Our target is an archaeal HicB family antitoxin, from a type II toxin-antitoxin system.

Here is its sequence: MRSFLVSIQKEDKFFVARCPELGVTSQGKTLEEAQTNIKEAIELYIESFGEDLPREISKPFWTTVEVAHA

And here is the starting binder, an antibody Fv: VH: QVQLVQSGAEVKKPGSSVKVSCKASGYGFTHFNLSWVRQAPGQGLEYLGYIFPDLGRANYNDKFKGRVTITADKSTSTAYMELSSLRSEDTAVYYCARNGSDGDGRGLEVWGQGTMVTVSS VL: DVVMTQSPLSLPVTLGQPASISCRSSQSLLSSDGNTYLYWFQQRPGQSPRRLIYKVSNRASGVPDRFSGSGSGTDFTLKISRVEAEDVGVYYCMQARRNPFTFGQGTKLEIK

Here is the predicted structure of the unmutated complex.
């Protein structure tokens, strides 16, 4: 099992899923569809180019930082 | 609304090359892989390969012995398929098709109208 | 490559009667993710292919309920419960489990 960082953002009427580590993007009409589609696209990428994947050392994560703003 | 519009029919001589375009509209071009499939007259469907448009990385069917090149231009939302060293058996309709959506990341949901490539001497 | 074998290759059917098309793969299409990557397409005369069924049994948007898919592993079936005139065309199965994606030979459905 290997984890990939995926961000999902609602853009207009679609959810867009991006995997920056692999340069893979997908979308869906719902969050669940976007998650399914990006997972299947990542799996296809690995099947196609899996020998070139860097070794996973630690899991990446996203965070947010709150700053003062007027 | 989602559309894949391909370039027009081509007539080519053996040994030359052809480059077919596929312009996408109605969706985010980089949000899906794009595949190429061909169909010889009276024959079935044959898969050529696909591209990850954001990275520009393509995977090919080995049957074509490195004669196929698939590229993408993000600025024009257009994918290209180039087939070199053409032979008469390369005469076919060439389709582009978008992978995925509707809870499916791999299927070929949206198809272009097809481009007839005729290879004759 | 995964070989996809369809039968029959020619399928004459009386209007209003059921039709059934078989597809067999040379390897299991089940993935470790639990999905089975088997697809059905319809190509009407003079048109581009149209996706009917994805992942064995899921109807694509706009596909009538008279179309259904079933199967597992290596054996799959497309059924049309009552054939209509608009169903004339060639039907293809496709696997997307392994590269390259491969198609069956096609089944030509026609009204007799």
């Amino acid at each position: 099992m290997r984890s990939f960082l995926v961000s999902i953002q609602k853009e207009d009427k679609f959810f867009v899923a991006r995997c920056p580590e692999l340069g893979v993007t997908s979308q869906g009409k719902t969050l669940e569809e976007a998650q399914t589609n990006i997972k299947e696209a990542i799996e296809l990428y690995i099947e196609s180019f899996g020998e070139d994947l860097p070794r996973e050392i630690s899991k990446p994560f996203w965070t947010t930082v709150e700053v003062a703003h007027a | 609304q989602v559309q894949l519009v391909q370039s027009g029919a081509e007539v080519k001589k053996p040994g030359s090359s052809v480059k077919v375009s596929c312009k996408a509209s109605g969706y985010g071009f980089t949000h899906f892989n794009l595949s190429w499939v061909r169909q010889a007259p009276g024959q079935g469907l044959e898969y050529l390969g696909y591209i990850f448009p954001d990275l520009g990385r393509a995977n090919y069917n080995d049957k074509f012995k490195g004669r196929v090149t698939i590229t993408a231009d993000k600025s024009t939302s257009t994918a290209y398929m180039e087939l070199s060293s053409l032979r008469s058996e390369d005469t076919a309709v060439y389709y582009c098709a978008r992978n995925g959506s509707d809870g499916d990341g791999r299927g070929l949901e949206v198809w272009g109208q097809g481009t007839m490539v005729t290879v004759s001497s | 490559d995964v070989v996809m074998t369809q039968s029959p290759l020619s399928l004459p059917v009386t209007l209003g009667q059921p039709a059934s098309i078989s597809c067999r793969s040379s390897q299991s299409l089940l993935s470790s993710d639990g999905n089975t990557y088997l697809y059905w397409f319809q190509q009407r005369p003079g048109q581009s292919p149209r996706r009917l069924i994805y992942k064995v049994s899921n109807r694509a948007s706009g596909v009538p309920d008279r179309f259904s898919g079933s199967g597992s592993g290596t054996d799959f079936t497309l059924k049309i419960s009552r054939v209509e005139a608009e169903d004339v065309g060639v039907y293809y199965c496709m696997q997307a489990r392994r590269n390259p994606f491969t198609f069956g030979q096609g089944t030509k459905l026609e009204i007799k």

Every structure and binding outcome that follows is computed rather than measured.

The first trial is H:A58R, in CDR-H2. (H: and L: mark the binder's heavy and light chains, target residues have no prefix, and each chain is numbered sequentially.) The starting binder cannot be placed reliably on the target, so we can't say what the alanine touches. Introduced into this binder, H:A58R is a predicted setback for binding. The mutant can't be placed either, leaving no contacts to explain why. The parent sequence, meaning our best design so far, stays as it is.

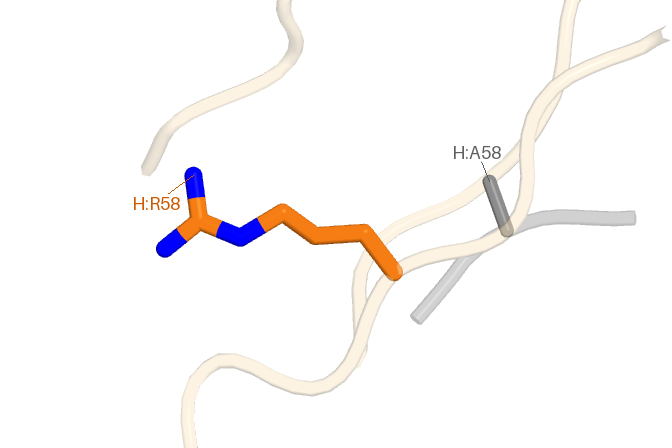
The H:A58R site, with the old side chain gray and the new one orange; target residues, blue in close-ups, are too distant to appear here. These views use one predicted model apiece and draw its polar contacts as dashes; the text follows the consensus of the predictions, so the two can differ.

Next comes L:F101P, in CDR-L3, where the phenylalanine's partners are likewise unknown. Given this mutation, the model would expect diminished binding. There is still no trustworthy structure, though proline both removes an aromatic ring and constrains the backbone, and either could matter.

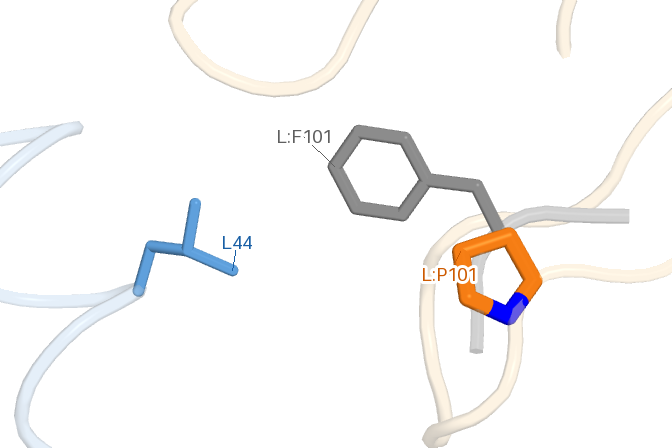
L:F101P, shown with target residue L44.

Back in CDR-H2, we try H:N59Y, again without knowing what the original residue touches. Honestly, in the prediction this mutant looks like a wash. The complex remains uncertain with tyrosine, so we have no structural lesson to draw, and we keep the asparagine.

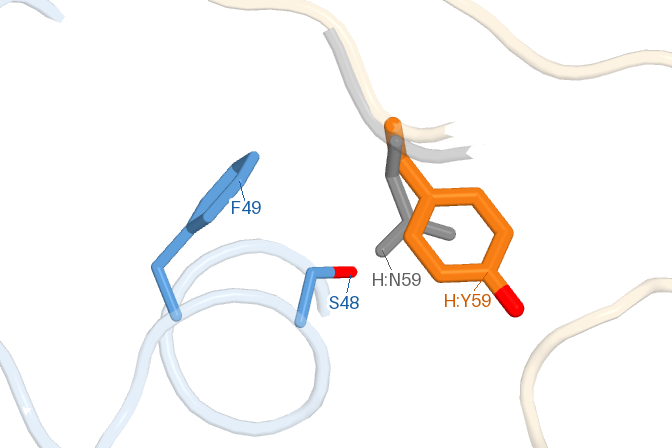
H:N59Y, shown with target residues S48 and F49.

Now L:D33S, which replaces a CDR-L1 aspartate, its contacts also undefined, with a small, neutral residue. In our computational screen, L:D33S is predicted to strengthen binding. We now get a credible complex, in which the serine hydrogen-bonds to E40 on a target helix. An aspartate here would probably be repelled by that acidic surface, whereas a hydroxyl can sit beside it comfortably. The mutation joins the parent sequence.

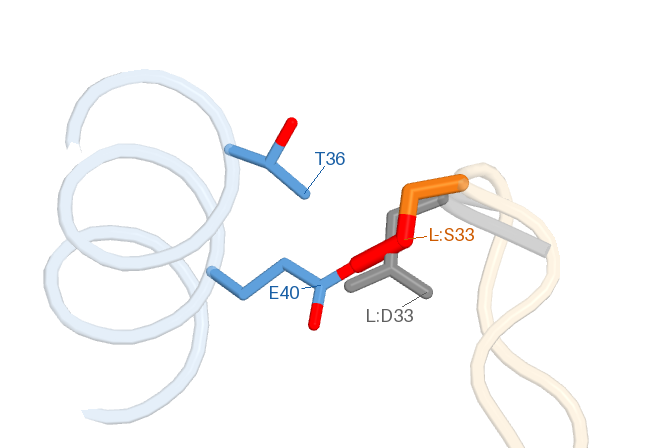
L:D33S near target T36 and E40, with the old binder laid onto the new pose.

With H:A58M we return to that CDR-H2 alanine, which we can now see grazing target F49. In this binder, methionine is a setback for predicted binding. The model no longer settles on a placement. Since arginine and methionine both fare worse than alanine, the position may have little tolerance for long side chains, but we have no mutant structure to confirm that.

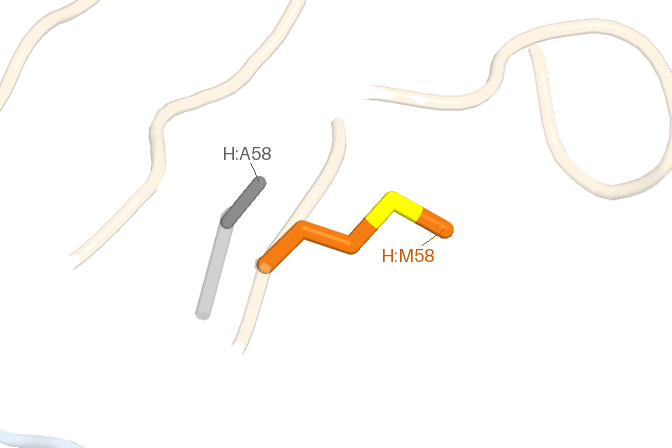
The H:A58M site, with no target residue near enough to draw.

Over in CDR-H1, H:N33I changes an asparagine that makes only glancing contact with target T25. Given isoleucine, the model would expect improved binding. The new side chain merely brushes L44, but the whole binder shifts. H:H31 gives up a hydrogen bond to E11, forms one to Q27, and settles against strand residues T25 and S26. Meanwhile H:F32 leaves F14, and H:N59 loses its hydrogen bond to S48. The benefit may come more from this reseating than from isoleucine's own contact. We carry H:N33I forward.

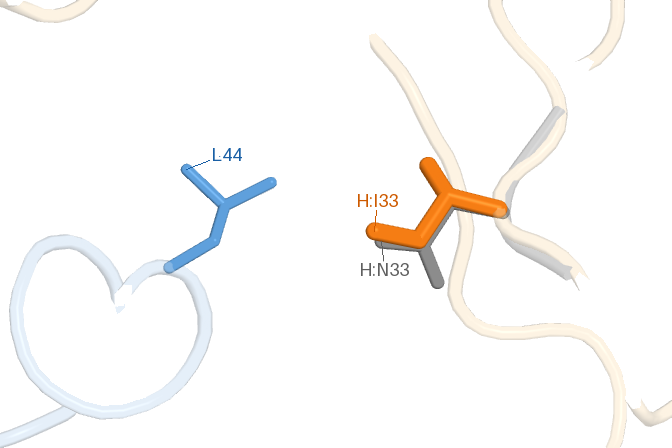
H:N33I near target L44, with the old binder superimposed on the new pose.

Now consider H:R57Y. This CDR-H2 arginine hydrogen-bonds to target Y45, lies against F49 and forms a salt bridge with D52. Honestly, the modelled mutant looks like a large step backward. We lose any dependable picture of the complex. Tyrosine can pack and hydrogen-bond, but it has no positive charge, and it probably cannot serve those partners together as the long, flexible arginine does. The arginine stays.

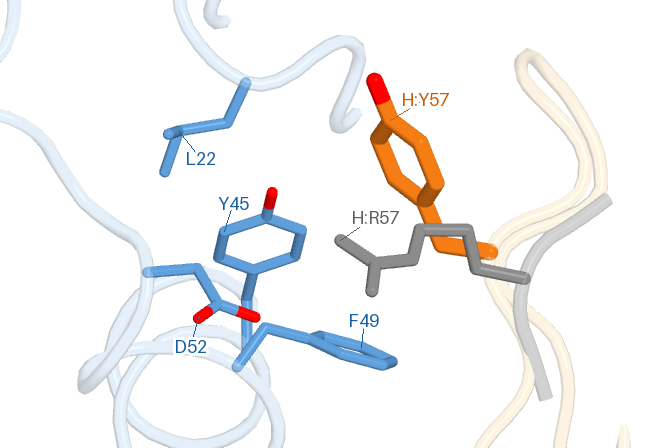
H:R57Y among target residues L22, Y45, F49 and D52.

L:K55N, in CDR-L2, replaces a lysine that forms a salt bridge with target E40. Our screen predicts that binding is essentially unchanged. The asparagine finds no lasting contact, so the bridge disappears at little apparent cost. Perhaps its attraction only just repays the price of taking water away from the charges. The parent sequence keeps its lysine.

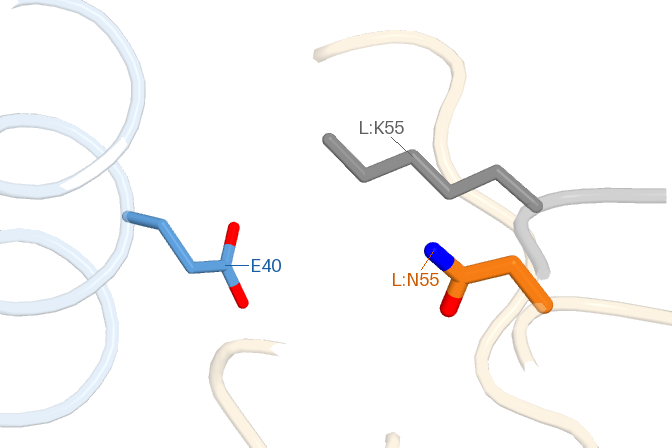
L:K55N, shown with target residue E40.

We move to CDR-H3 for H:S101R, where the serine has a backbone hydrogen bond with target N37. Introduced here, arginine sets predicted binding back. It keeps that bond, reaches F14 and Q27, and hydrogen-bonds to Q27. Elsewhere, H:D104 gains a backbone hydrogen bond with N37, while H:H31 comes away from S26. These contacts don't readily explain the result, and they remind us that touching more of the target need not help. We stay with serine.

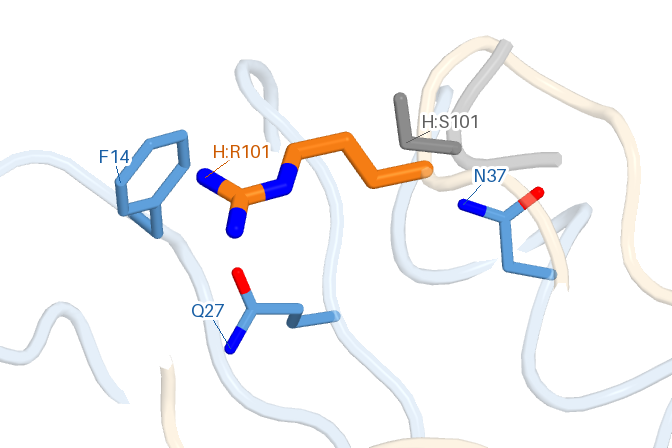
H:S101R among target residues F14, Q27 and N37.

L:S33D puts aspartate back into CDR-L1, where the serine, in the current pose, just skims target E43. Given this mutation, the model would expect weaker binding. The aspartate presses against E43, bringing negative charges together. H:R106 also switches its salt bridge from E47 to E43, H:D104 replaces H:S101 in bonding to N37, H:I33 meets A41, and H:H31 leaves S26. Amid that shuffling, repulsion is the simplest explanation, and it agrees with the earlier trial here. Serine remains.

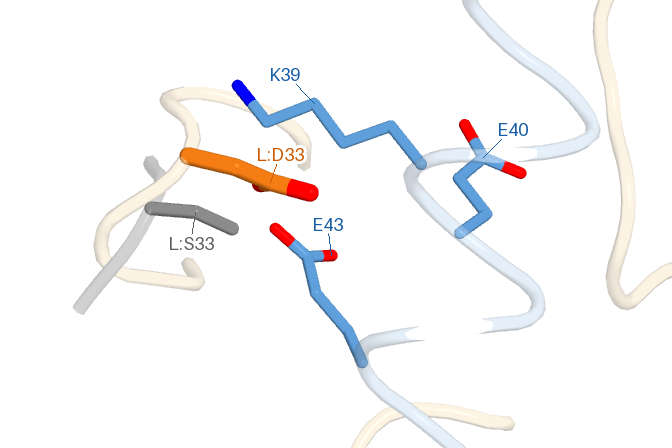
L:S33D beside target residues K39, E40 and E43.

What about L:S33G, which removes the same serine side chain from its place near E43? Honestly, the prediction looks like a wash. Glycine makes no consistent contact with the target, and H:S101 loses its backbone bond with N37. With glycine about matching serine, and aspartate worse than serine, the hydroxyl seems to matter less than the absence of negative charge. The parent sequence is unchanged.

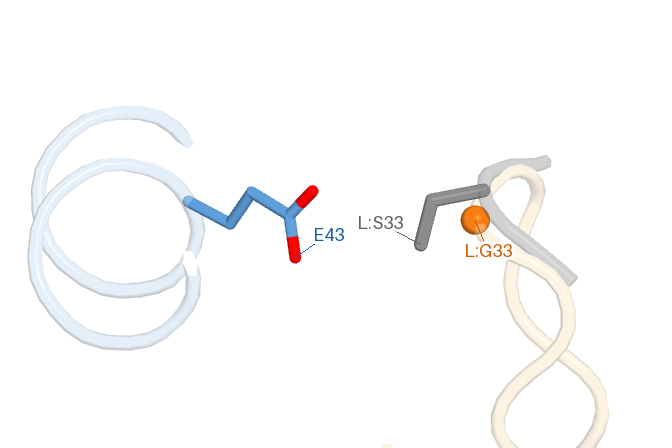
L:S33G, shown with target residue E43.

In CDR-L3, L:N99F replaces an asparagine that hydrogen-bonds to target S48. In our computational screen, this mutation is predicted to weaken binding. The ring finds no stable partner, although H:N59 picks up a hydrogen bond to S48. We have probably traded a useful polar contact for a hydrophobic group with nowhere to settle, so we keep the asparagine.

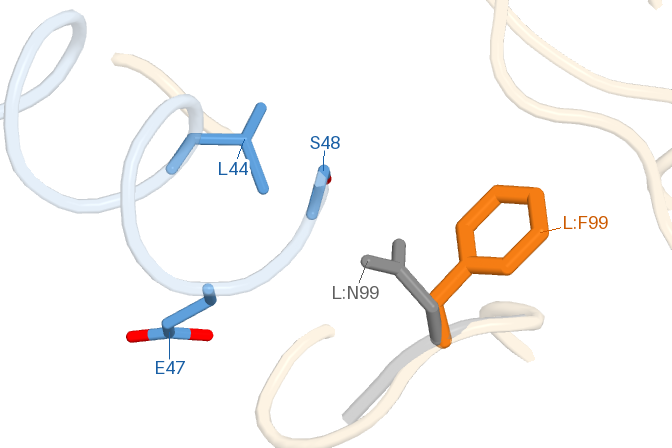
L:N99F near target residues L44, E47 and S48.

Next is H:G105V, at a CDR-H3 glycine in only faint contact with target E40. Introduced into this binder, valine is a large improvement for predicted binding. It nestles against N37, E40 and A41, with a backbone hydrogen bond to E40. Those residues lie along one face of a helix, and the branched side chain plausibly fills space that glycine leaves empty, while also steadying the loop. Farther away, H:R57 gains packing against Y45 and H:S101 against Q27. In exchange, H:H31 leaves S26, H:L55 leaves Y45, and H:D54 loses its hydrogen bond to T25. H:G105V enters the parent sequence.

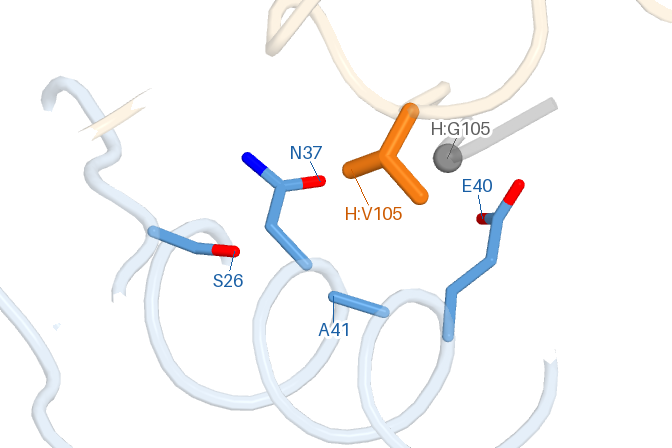
H:G105V among target residues S26, N37, E40 and A41.

H:L55S changes a CDR-H2 leucine that now rests against G23, in a target strand. Given serine, the model would expect improved binding. The contact with G23 survives, a hydrogen bond forms between the two backbones, and neighbouring H:D54 regains its bond to T25. A smaller side chain probably lets the loop lie closer along the strand. We carry this one forward too.

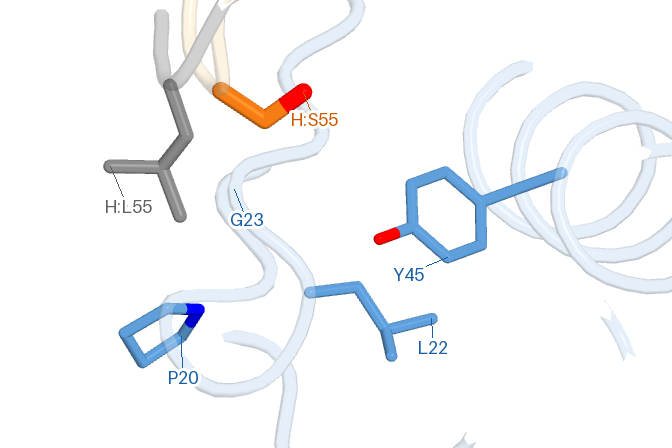
H:L55S near target residues P20, L22, G23 and Y45.

With L:R97Y, we change a CDR-L3 arginine that only just reaches target E47. Honestly, the computed result looks much like the parent sequence. Tyrosine's contact with E47 is equally marginal, suggesting that this position sits at the rim, where neither side chain contributes much. We leave the arginine in place.

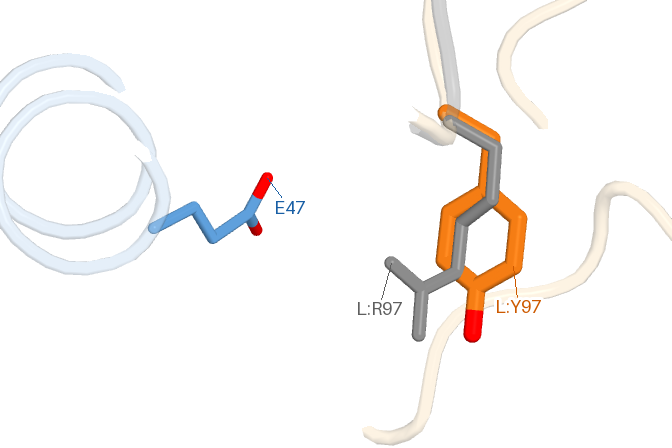
L:R97Y, shown with target residue E47.

H:S55G takes us back to the CDR-H2 serine that touches target G23 and bonds to it backbone to backbone. In our screen, glycine is predicted to leave binding about the same. It keeps the backbone bond but loses the packing. Nearby, H:F52 gains contact with A41 and H:D54 with T25, while H:G103 loses its backbone bond with N37. Serine and glycine both permit the bond to G23 that leucine lacks, so small size is probably what counts. We keep serine.

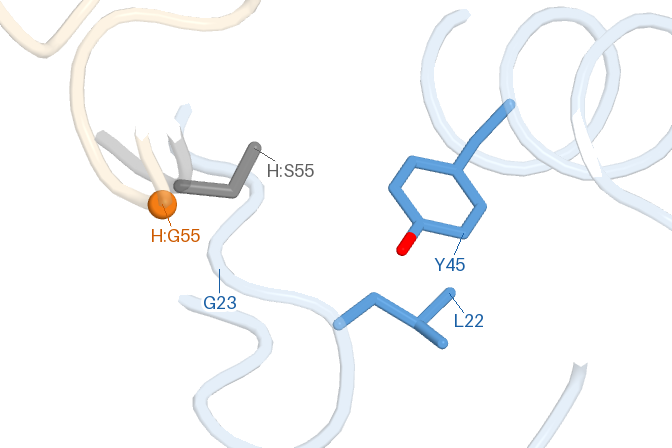
H:S55G near target residues L22, G23 and Y45.

That leaves us with the best design overall, which carries L:D33S, H:N33I, H:G105V and H:L55S and is predicted to bind far better than the start.

Here is its sequence: VH: QVQLVQSGAEVKKPGSSVKVSCKASGYGFTHFILSWVRQAPGQGLEYLGYIFPDSGRANYNDKFKGRVTITADKSTSTAYMELSSLRSEDTAVYYCARNGSDGDVRGLEVWGQGTMVTVSS VL: DVVMTQSPLSLPVTLGQPASISCRSSQSLLSSSGNTYLYWFQQRPGQSPRRLIYKVSNRASGVPDRFSGSGSGTDFTLKISRVEAEDVGVYYCMQARRNPFTFGQGTKLEIK

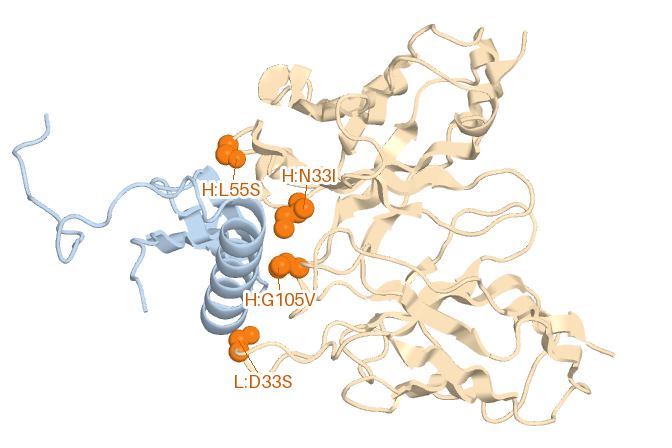
The whole final complex, with the target pale blue, the binder pale orange, and side chains that differ from the start as orange spheres.

So what does this target want from a binder? The predictions favor an interface led by the heavy chain, spanning both helical and strand surfaces. They favor a compact hydrophobic residue, H:V105, against N37, E40 and A41, and an arginine, H:R57, to engage Y45, F49 and D52 together. Along the strands, they favor serine or glycine at H:55 for backbone pairing with G23, with H:D54 bonding to T25 and H:H31 to Q27. Isoleucine is preferred to asparagine at H:33, perhaps for how it seats the binder. Target L44 is surrounded by the aromatic rings of H:Y50, H:F52 and L:F101, along with H:R106, which also pairs with E47, though of these only L:F101 has been varied.

As for what to avoid, the predictions argue against negative charge at L:33, near E40 and E43, where a small neutral residue is enough. They also disfavor proline at L:101, long side chains at H:58, tyrosine at H:57, arginine at H:101 and phenylalanine at L:99. Here they favor extra bulk where it fits snugly against the helix, and a small side chain where the backbones need to meet.